The target is a gamma-butyrobetaine hydroxylase-like N-terminal domain-containing protein from unclassified Chloroflexota.

Target sequence: MEPEEIEVDRPKAEIRIKWNDGHAGYTELSTLRWNCPCAACKGEMGQPGRLAFINRLNPEETRLSRLEAVGLYALKPVWEDGHETGLYTYEHLRDLCQCEECMAAKPGKFKNRRLVG

Starting antibody Fv, with heavy (HC) and light (LC) chains each numbered sequentially: VH: QVQLVQSGGGVVQPRRSLRLSCAASGFTFSNYTMHWVRQAPGKGLEWVAVIQPLANIKYYADSVKGRFTVSRDNSKNTLYLQMNSLRAEDTSVYYCARGPRDYSGSGADYGVLATWGQGTLVTVSS VL: QPVLTQPPSASGSPGQRVTISCSGSSSNSGVIAFNWYQQLPGTAPKLLIYSDNKRHSGVPDRFSGSKSGTSASLAISGLQSEDEAVYYCAAVFKSNADEAVFGGGTKLTVL

All structures and binding effects described here are computed predictions, not measurements.

## LC S95W

Problem: How does LC S95W alter recognition compared with the starting design, our template?

Solution: Predicted recognition worsens. Tryptophan keeps serine's backbone hydrogen bond to target R10 and adds contact with target E80, so the contacts alone do not explain the decline.

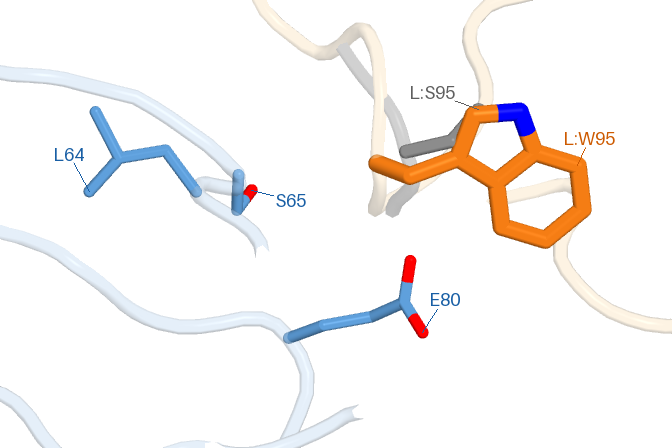
LC S95W near target L64, S65 and E80, with the old side chain gray, the new one orange and target residues blue. These views use one predicted model apiece and draw its polar contacts as dashes; some don't hold up in repeat predictions, and the text doesn't count them.

## HC N56Q and LC S29L

Problem: Does the HC N56Q, LC S29L mutant bind more tightly or more loosely than the template?

Solution: Far more loosely, by prediction. Glutamine loses asparagine's hydrogen bond to the target E4 backbone, and HC K58 loses its backbone bonds with target I6 and V8. The longer amide may disturb this pairing, though LC position 29, without steady target contact, could contribute indirectly.

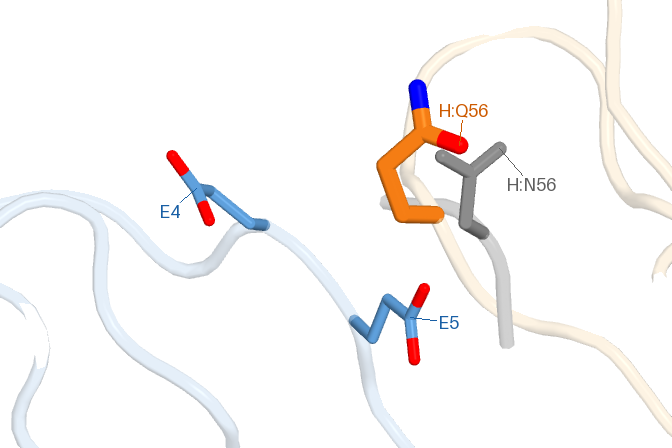
HC N56Q beside target E4 and E5.

## HC Y103N and LC S95R

Problem: Would one anticipate weaker binding from HC Y103N with LC S95R?

Solution: No, comparable binding is predicted, and the template stays. Arginine retains the backbone bond to target R10 and reaches target E80. Target R10 trades a hydrogen bond with LC N96 for a salt bridge with LC E99, perhaps an even exchange. Neither residue at HC position 103 makes lasting contact.

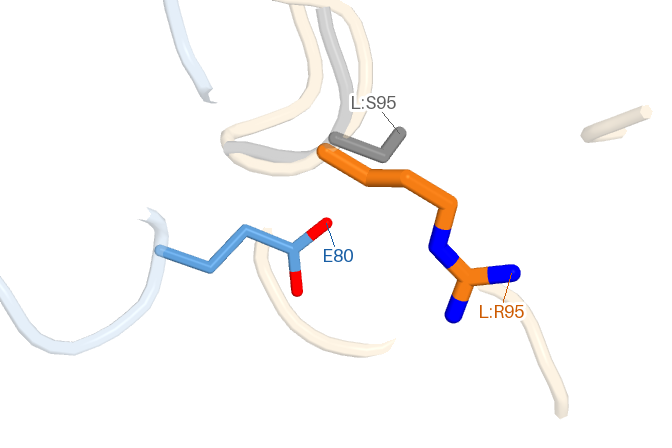
LC S95R beside target E80.

## LC F93Y and LC N96R

Problem: Is the LC F93Y, LC N96R mutant worse at binding?

Solution: No, it is modelled as comparable, so neither replacement is kept. Arginine rests against target R10 without asparagine's hydrogen bond, while LC K94 gains a possibly compensating bond to the target E80 backbone. LC position 93 has no steady contact either way.

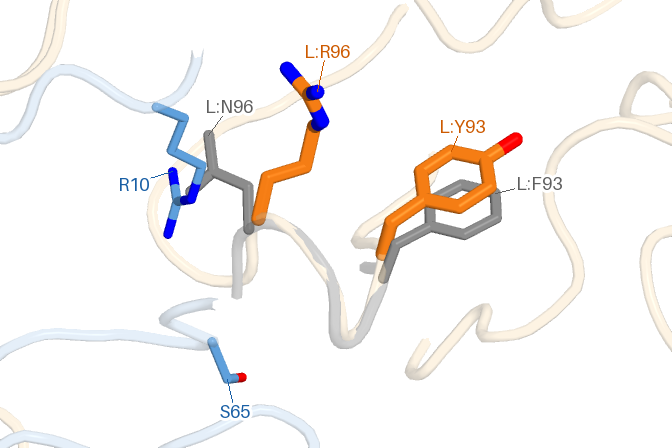
LC N96R and LC F93Y with target R10 and S65.

## HC A55M and LC S95L

Problem: Do HC A55M and LC S95L make a weaker binder?

Solution: Yes, a weaker one is predicted. Methionine settles against target P3, A69 and Y90, which alanine only grazes. Leucine contacts target R63 but gives up the backbone bond to target R10. That loss may outweigh the added packing, but the two effects cannot be separated.

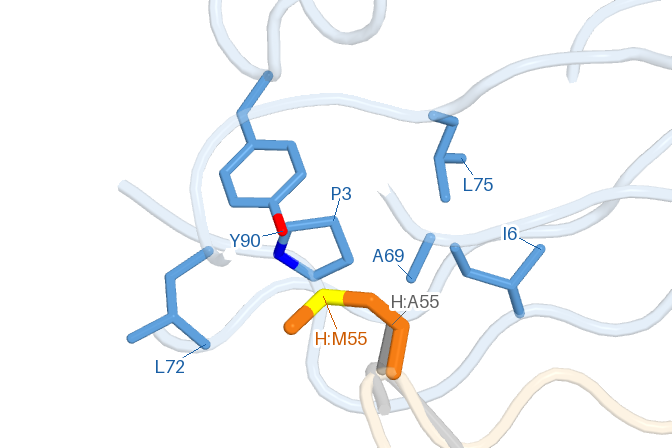
HC A55M among target P3, I6, A69 and Y90.

## HC Q52E and HC N56Y

Problem: How do HC Q52E and HC N56Y alter recognition?

Solution: Predicted recognition worsens. Both amides' hydrogen bonds to the target backbone, at L67 and E4 respectively, disappear. Glutamate, which cannot donate such a bond, finds no steady partner, while tyrosine leans on target P3 and I6. HC K58 also loses its salt bridge with target E5.

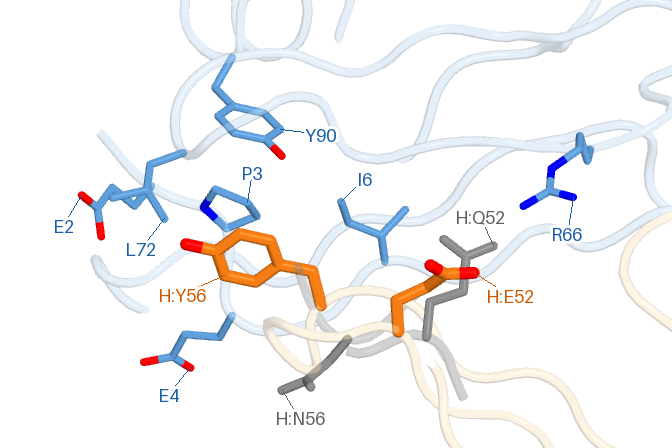
HC N56Y and HC Q52E with target P3, E4, I6 and R66.

## HC A55L

Problem: Does HC A55L tighten or loosen binding?

Solution: It tightens predicted binding, and this mutant becomes the template. Leucine packs against target I6, A69 and Y90, probably filling a hydrophobic patch that alanine is too small to cover. Elsewhere, LC D98 gains a bond to the target L67 backbone, and LC E99 takes over from LC N96 at target R10.

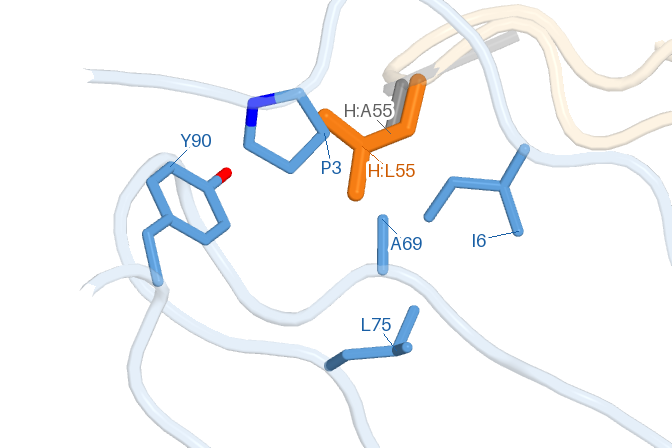
HC A55L among target I6, A69 and Y90.

## HC N56H and HC I57L

Problem: Would one expect HC N56H with HC I57L to bind less well?

Solution: Yes, much weaker binding is expected. Histidine only brushes the target, losing asparagine's bonds to target E4 and I6. Leucine preserves isoleucine's contacts with target I6 and L67, but HC K58 loses its backbone bond with target V8, suggesting that the backbone pairing loosens.

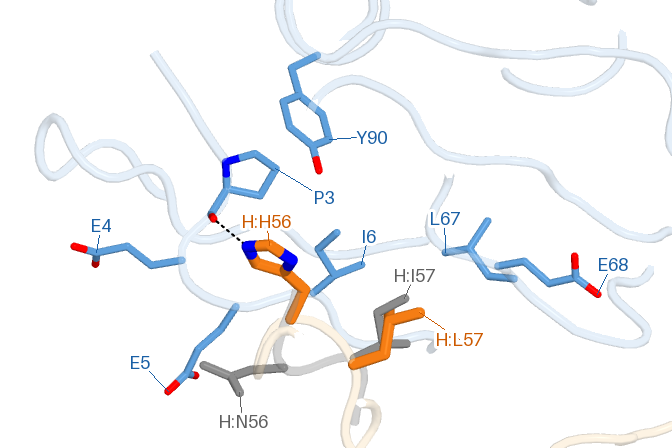
HC I57L and HC N56H with target E4, I6 and L67.

## HC L54Y and HC N56T

Problem: Is the HC L54Y, HC N56T mutant worse than the template?

Solution: Yes, it is predicted to be far worse. In the template, leucine touches target A69 and asparagine bonds to target E4 and I6. The mutant cannot be placed reliably, so there are no new contacts to interpret.

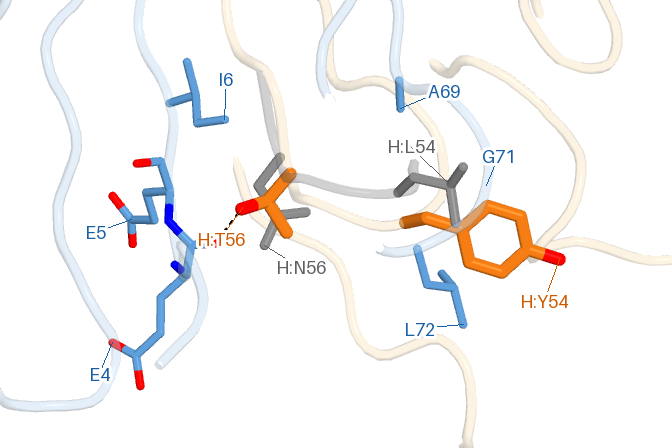
HC N56T and HC L54Y with target E4, I6 and A69.

## HC L55M and LC D98N

Problem: Do HC L55M and LC D98N weaken binding?

Solution: Yes, computed binding is weaker. Methionine keeps leucine's contacts, adds target P3 and L75, and forms a backbone bond with target I6. Asparagine stays against target R66 but loses aspartate's bond to the target L67 backbone. Removing a negative charge beside arginine may be costly, though methionine could also be responsible.

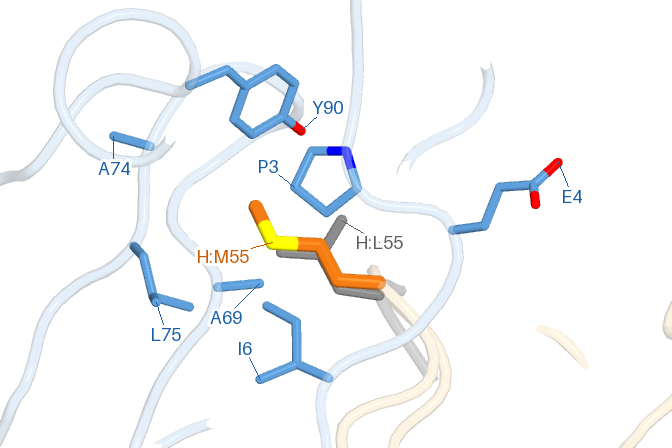
HC L55M among target P3, I6, A69, L75 and Y90.

## LC S95P and LC D98N

Problem: How do LC S95P and LC D98N change recognition?

Solution: Predicted recognition worsens sharply. Proline retains the backbone bond to target R10 and touches target E80, while asparagine again loses the bond to target L67. The contacts hardly explain so large a drop; proline's rigid ring may strain CDR-L3.

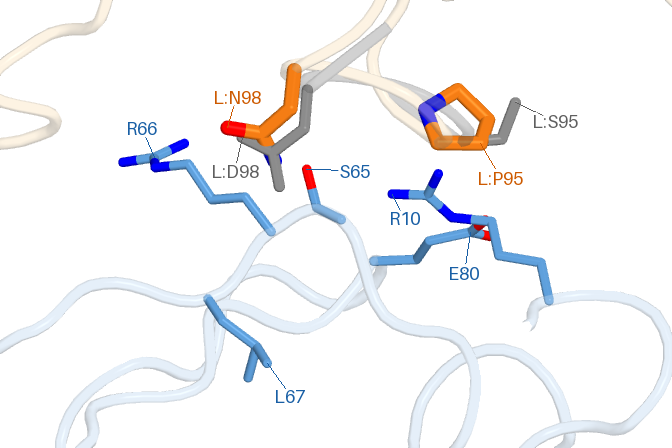
LC S95P and LC D98N with target R10, R66, L67 and E80.

## HC N56S

Problem: Does the HC N56S mutant hold the target more tightly or more loosely?

Solution: Much more loosely, the prediction says. Serine keeps the contact with target E5 and the backbone pairing with target I6, but loses the bond to the target E4 backbone. This lone replacement suggests that asparagine's amide has a reach and geometry that serine's short hydroxyl cannot match.

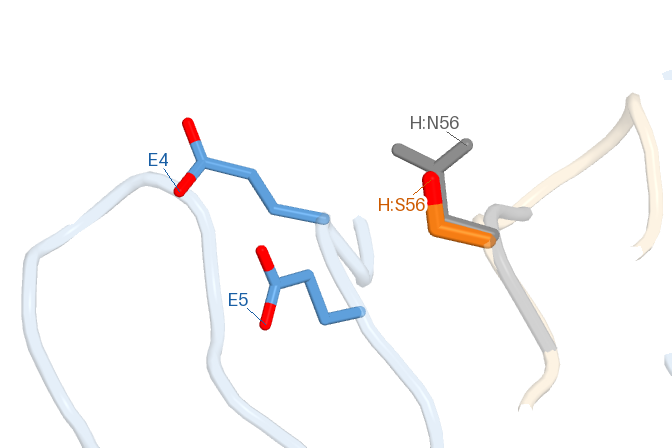
HC N56S beside target E4 and E5.

## HC I57F and HC K58R

Problem: Would one anticipate poorer binding from HC I57F with HC K58R?

Solution: Yes, far poorer binding is predicted. The template's isoleucine lies against target I6 and L67, and its lysine forms a salt bridge with target E5. Larger side chains may not fit here, but the mutant yields no trustworthy complex to confirm it.

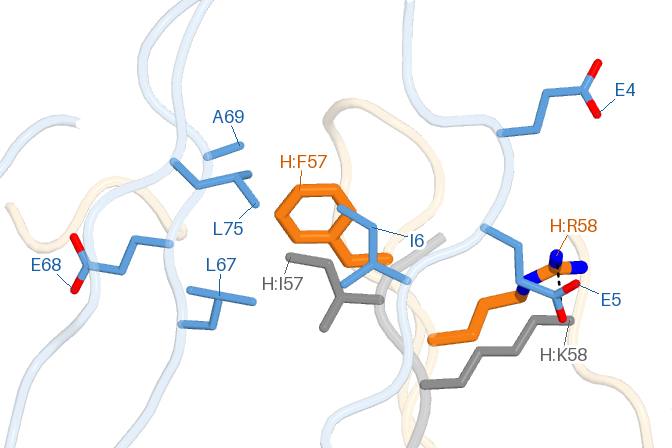
HC I57F and HC K58R with target E5, I6 and L67.

## HC L54I and LC K94R

Problem: Is the HC L54I, LC K94R mutant worse at binding?

Solution: No, it is predicted to be better, and both replacements join the template. Isoleucine touches target A69 as leucine does. Arginine keeps the backbone bond to target S65 but loses lysine's bond to the target E80 backbone. These contacts do not explain the gain, and neither replacement can be credited alone.

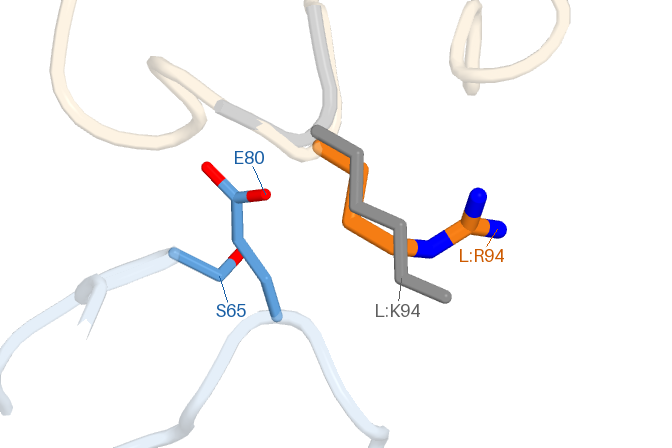
LC K94R beside target S65 and E80.

## HC Q52Y and HC Y59W

Problem: Do HC Q52Y and HC Y59W make this a weaker binder?

Solution: Yes, modelled binding weakens. Both original residues hydrogen-bond to the target L67 backbone, and neither replacement does. The new tyrosine only skims the target, while tryptophan keeps contact with target V8 and R10 and adds target R66. Extra aromatic surface seems a poor substitute for those bonds.

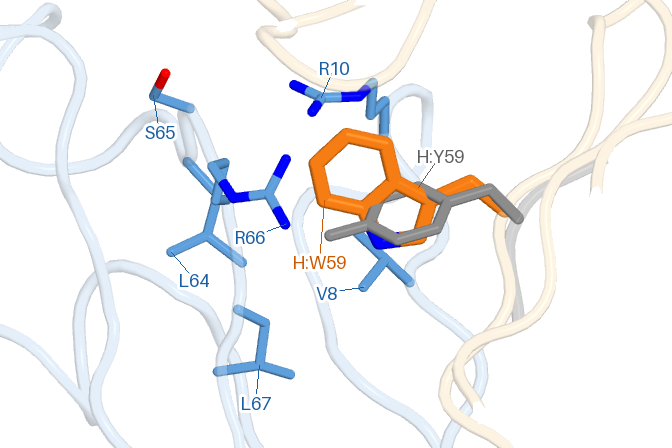
HC Y59W with target V8, R10, R66 and L67.

## HC G111A and LC A97L

Problem: How do HC G111A and LC A97L alter recognition?

Solution: Predicted recognition improves, and both enter the template. Leucine keeps alanine's backbone bond with target S65 and contact with target R66, and adds packing against target S65. HC position 111 makes no steady contact, but HC D102 gains a salt bridge with target R66. Better packing, a stiffer CDR-H3 or both could be responsible.

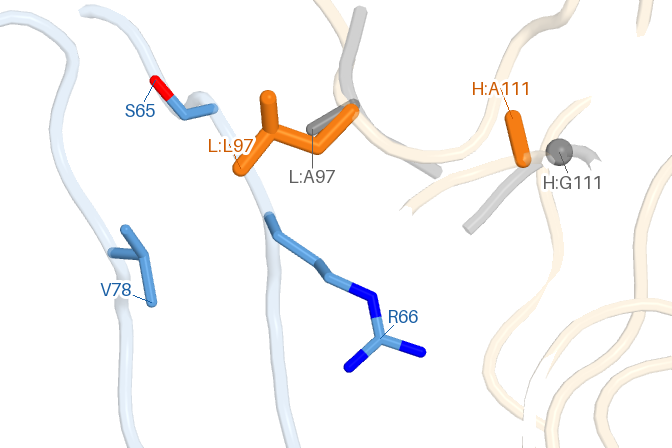
LC A97L and HC G111A with target S65, R66 and V78.

## HC L55P and LC D98G

Problem: Does the HC L55P, LC D98G mutant bind more tightly or more loosely?

Solution: Far more loosely, as modelled. Proline keeps only target P3, giving up leucine's contacts with target I6, A69 and Y90. Glycine loses aspartate's packing and salt bridge with target R66. Both losses plausibly contribute.

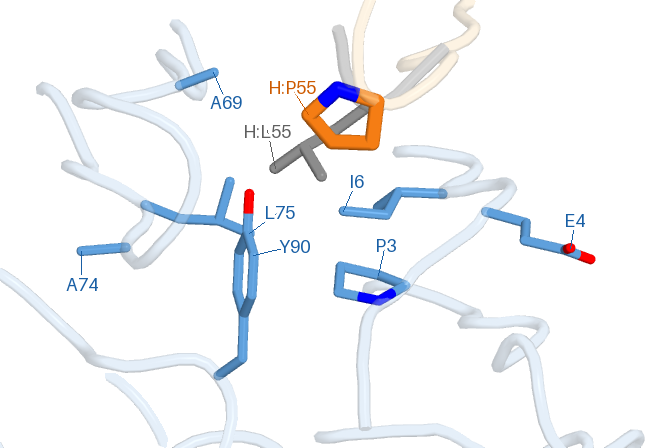
HC L55P among target P3, I6, A69 and Y90.

## What this target wants

The best design carries HC L54I, HC A55L, HC G111A, LC K94R and LC A97L. It is predicted to bind far better than the starting design, with a confidently modelled interface.

Final sequence: VH: QVQLVQSGGGVVQPRRSLRLSCAASGFTFSNYTMHWVRQAPGKGLEWVAVIQPILNIKYYADSVKGRFTVSRDNSKNTLYLQMNSLRAEDTSVYYCARGPRDYSGSGADYAVLATWGQGTLVTVSS VL: QPVLTQPPSASGSPGQRVTISCSGSSSNSGVIAFNWYQQLPGTAPKLLIYSDNKRHSGVPDRFSGSKSGTSASLAISGLQSEDEAVYYCAAVFRSNLDEAVFGGGTKLTVL

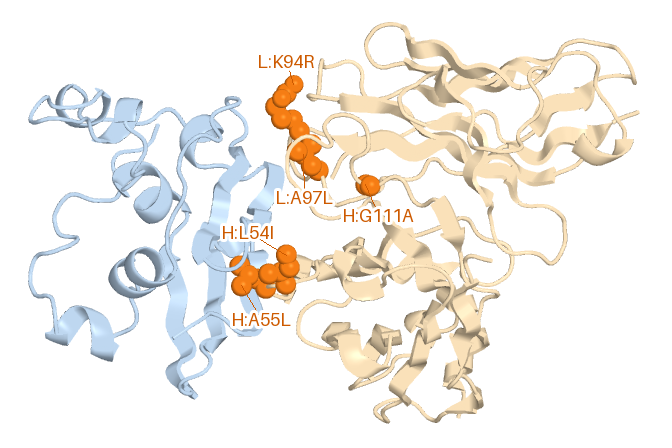
The final complex, with the target pale blue, the binder pale orange and side chains that differ from the start as orange spheres.

The predictions favor a CDR-H2 whose backbone pairs with target I6 and V8 through HC N56 and HC K58, the latter also forming a salt bridge with target E5. Asparagine at HC position 56 appears especially important, since every mutant replacing it fares worse. Leucine at HC position 55, covering target I6, A69 and Y90, is the one improvement shown in isolation. Branched hydrophobic residues suit HC positions 54 and 57, while HC Q52 and HC Y59 supply hydrogen bonds to the target L67 backbone.

Around target S65 and R66, the predictions favor backbone bonds from LC R94 and LC L97, packing from that leucine, and negative charge from LC D98 and HC D102. They disfavor tryptophan at LC position 95. Judging only from paired replacements, they also disfavor new aromatic residues in CDR-H2, proline at HC position 55 or LC position 95, and loss of the acid at LC position 98.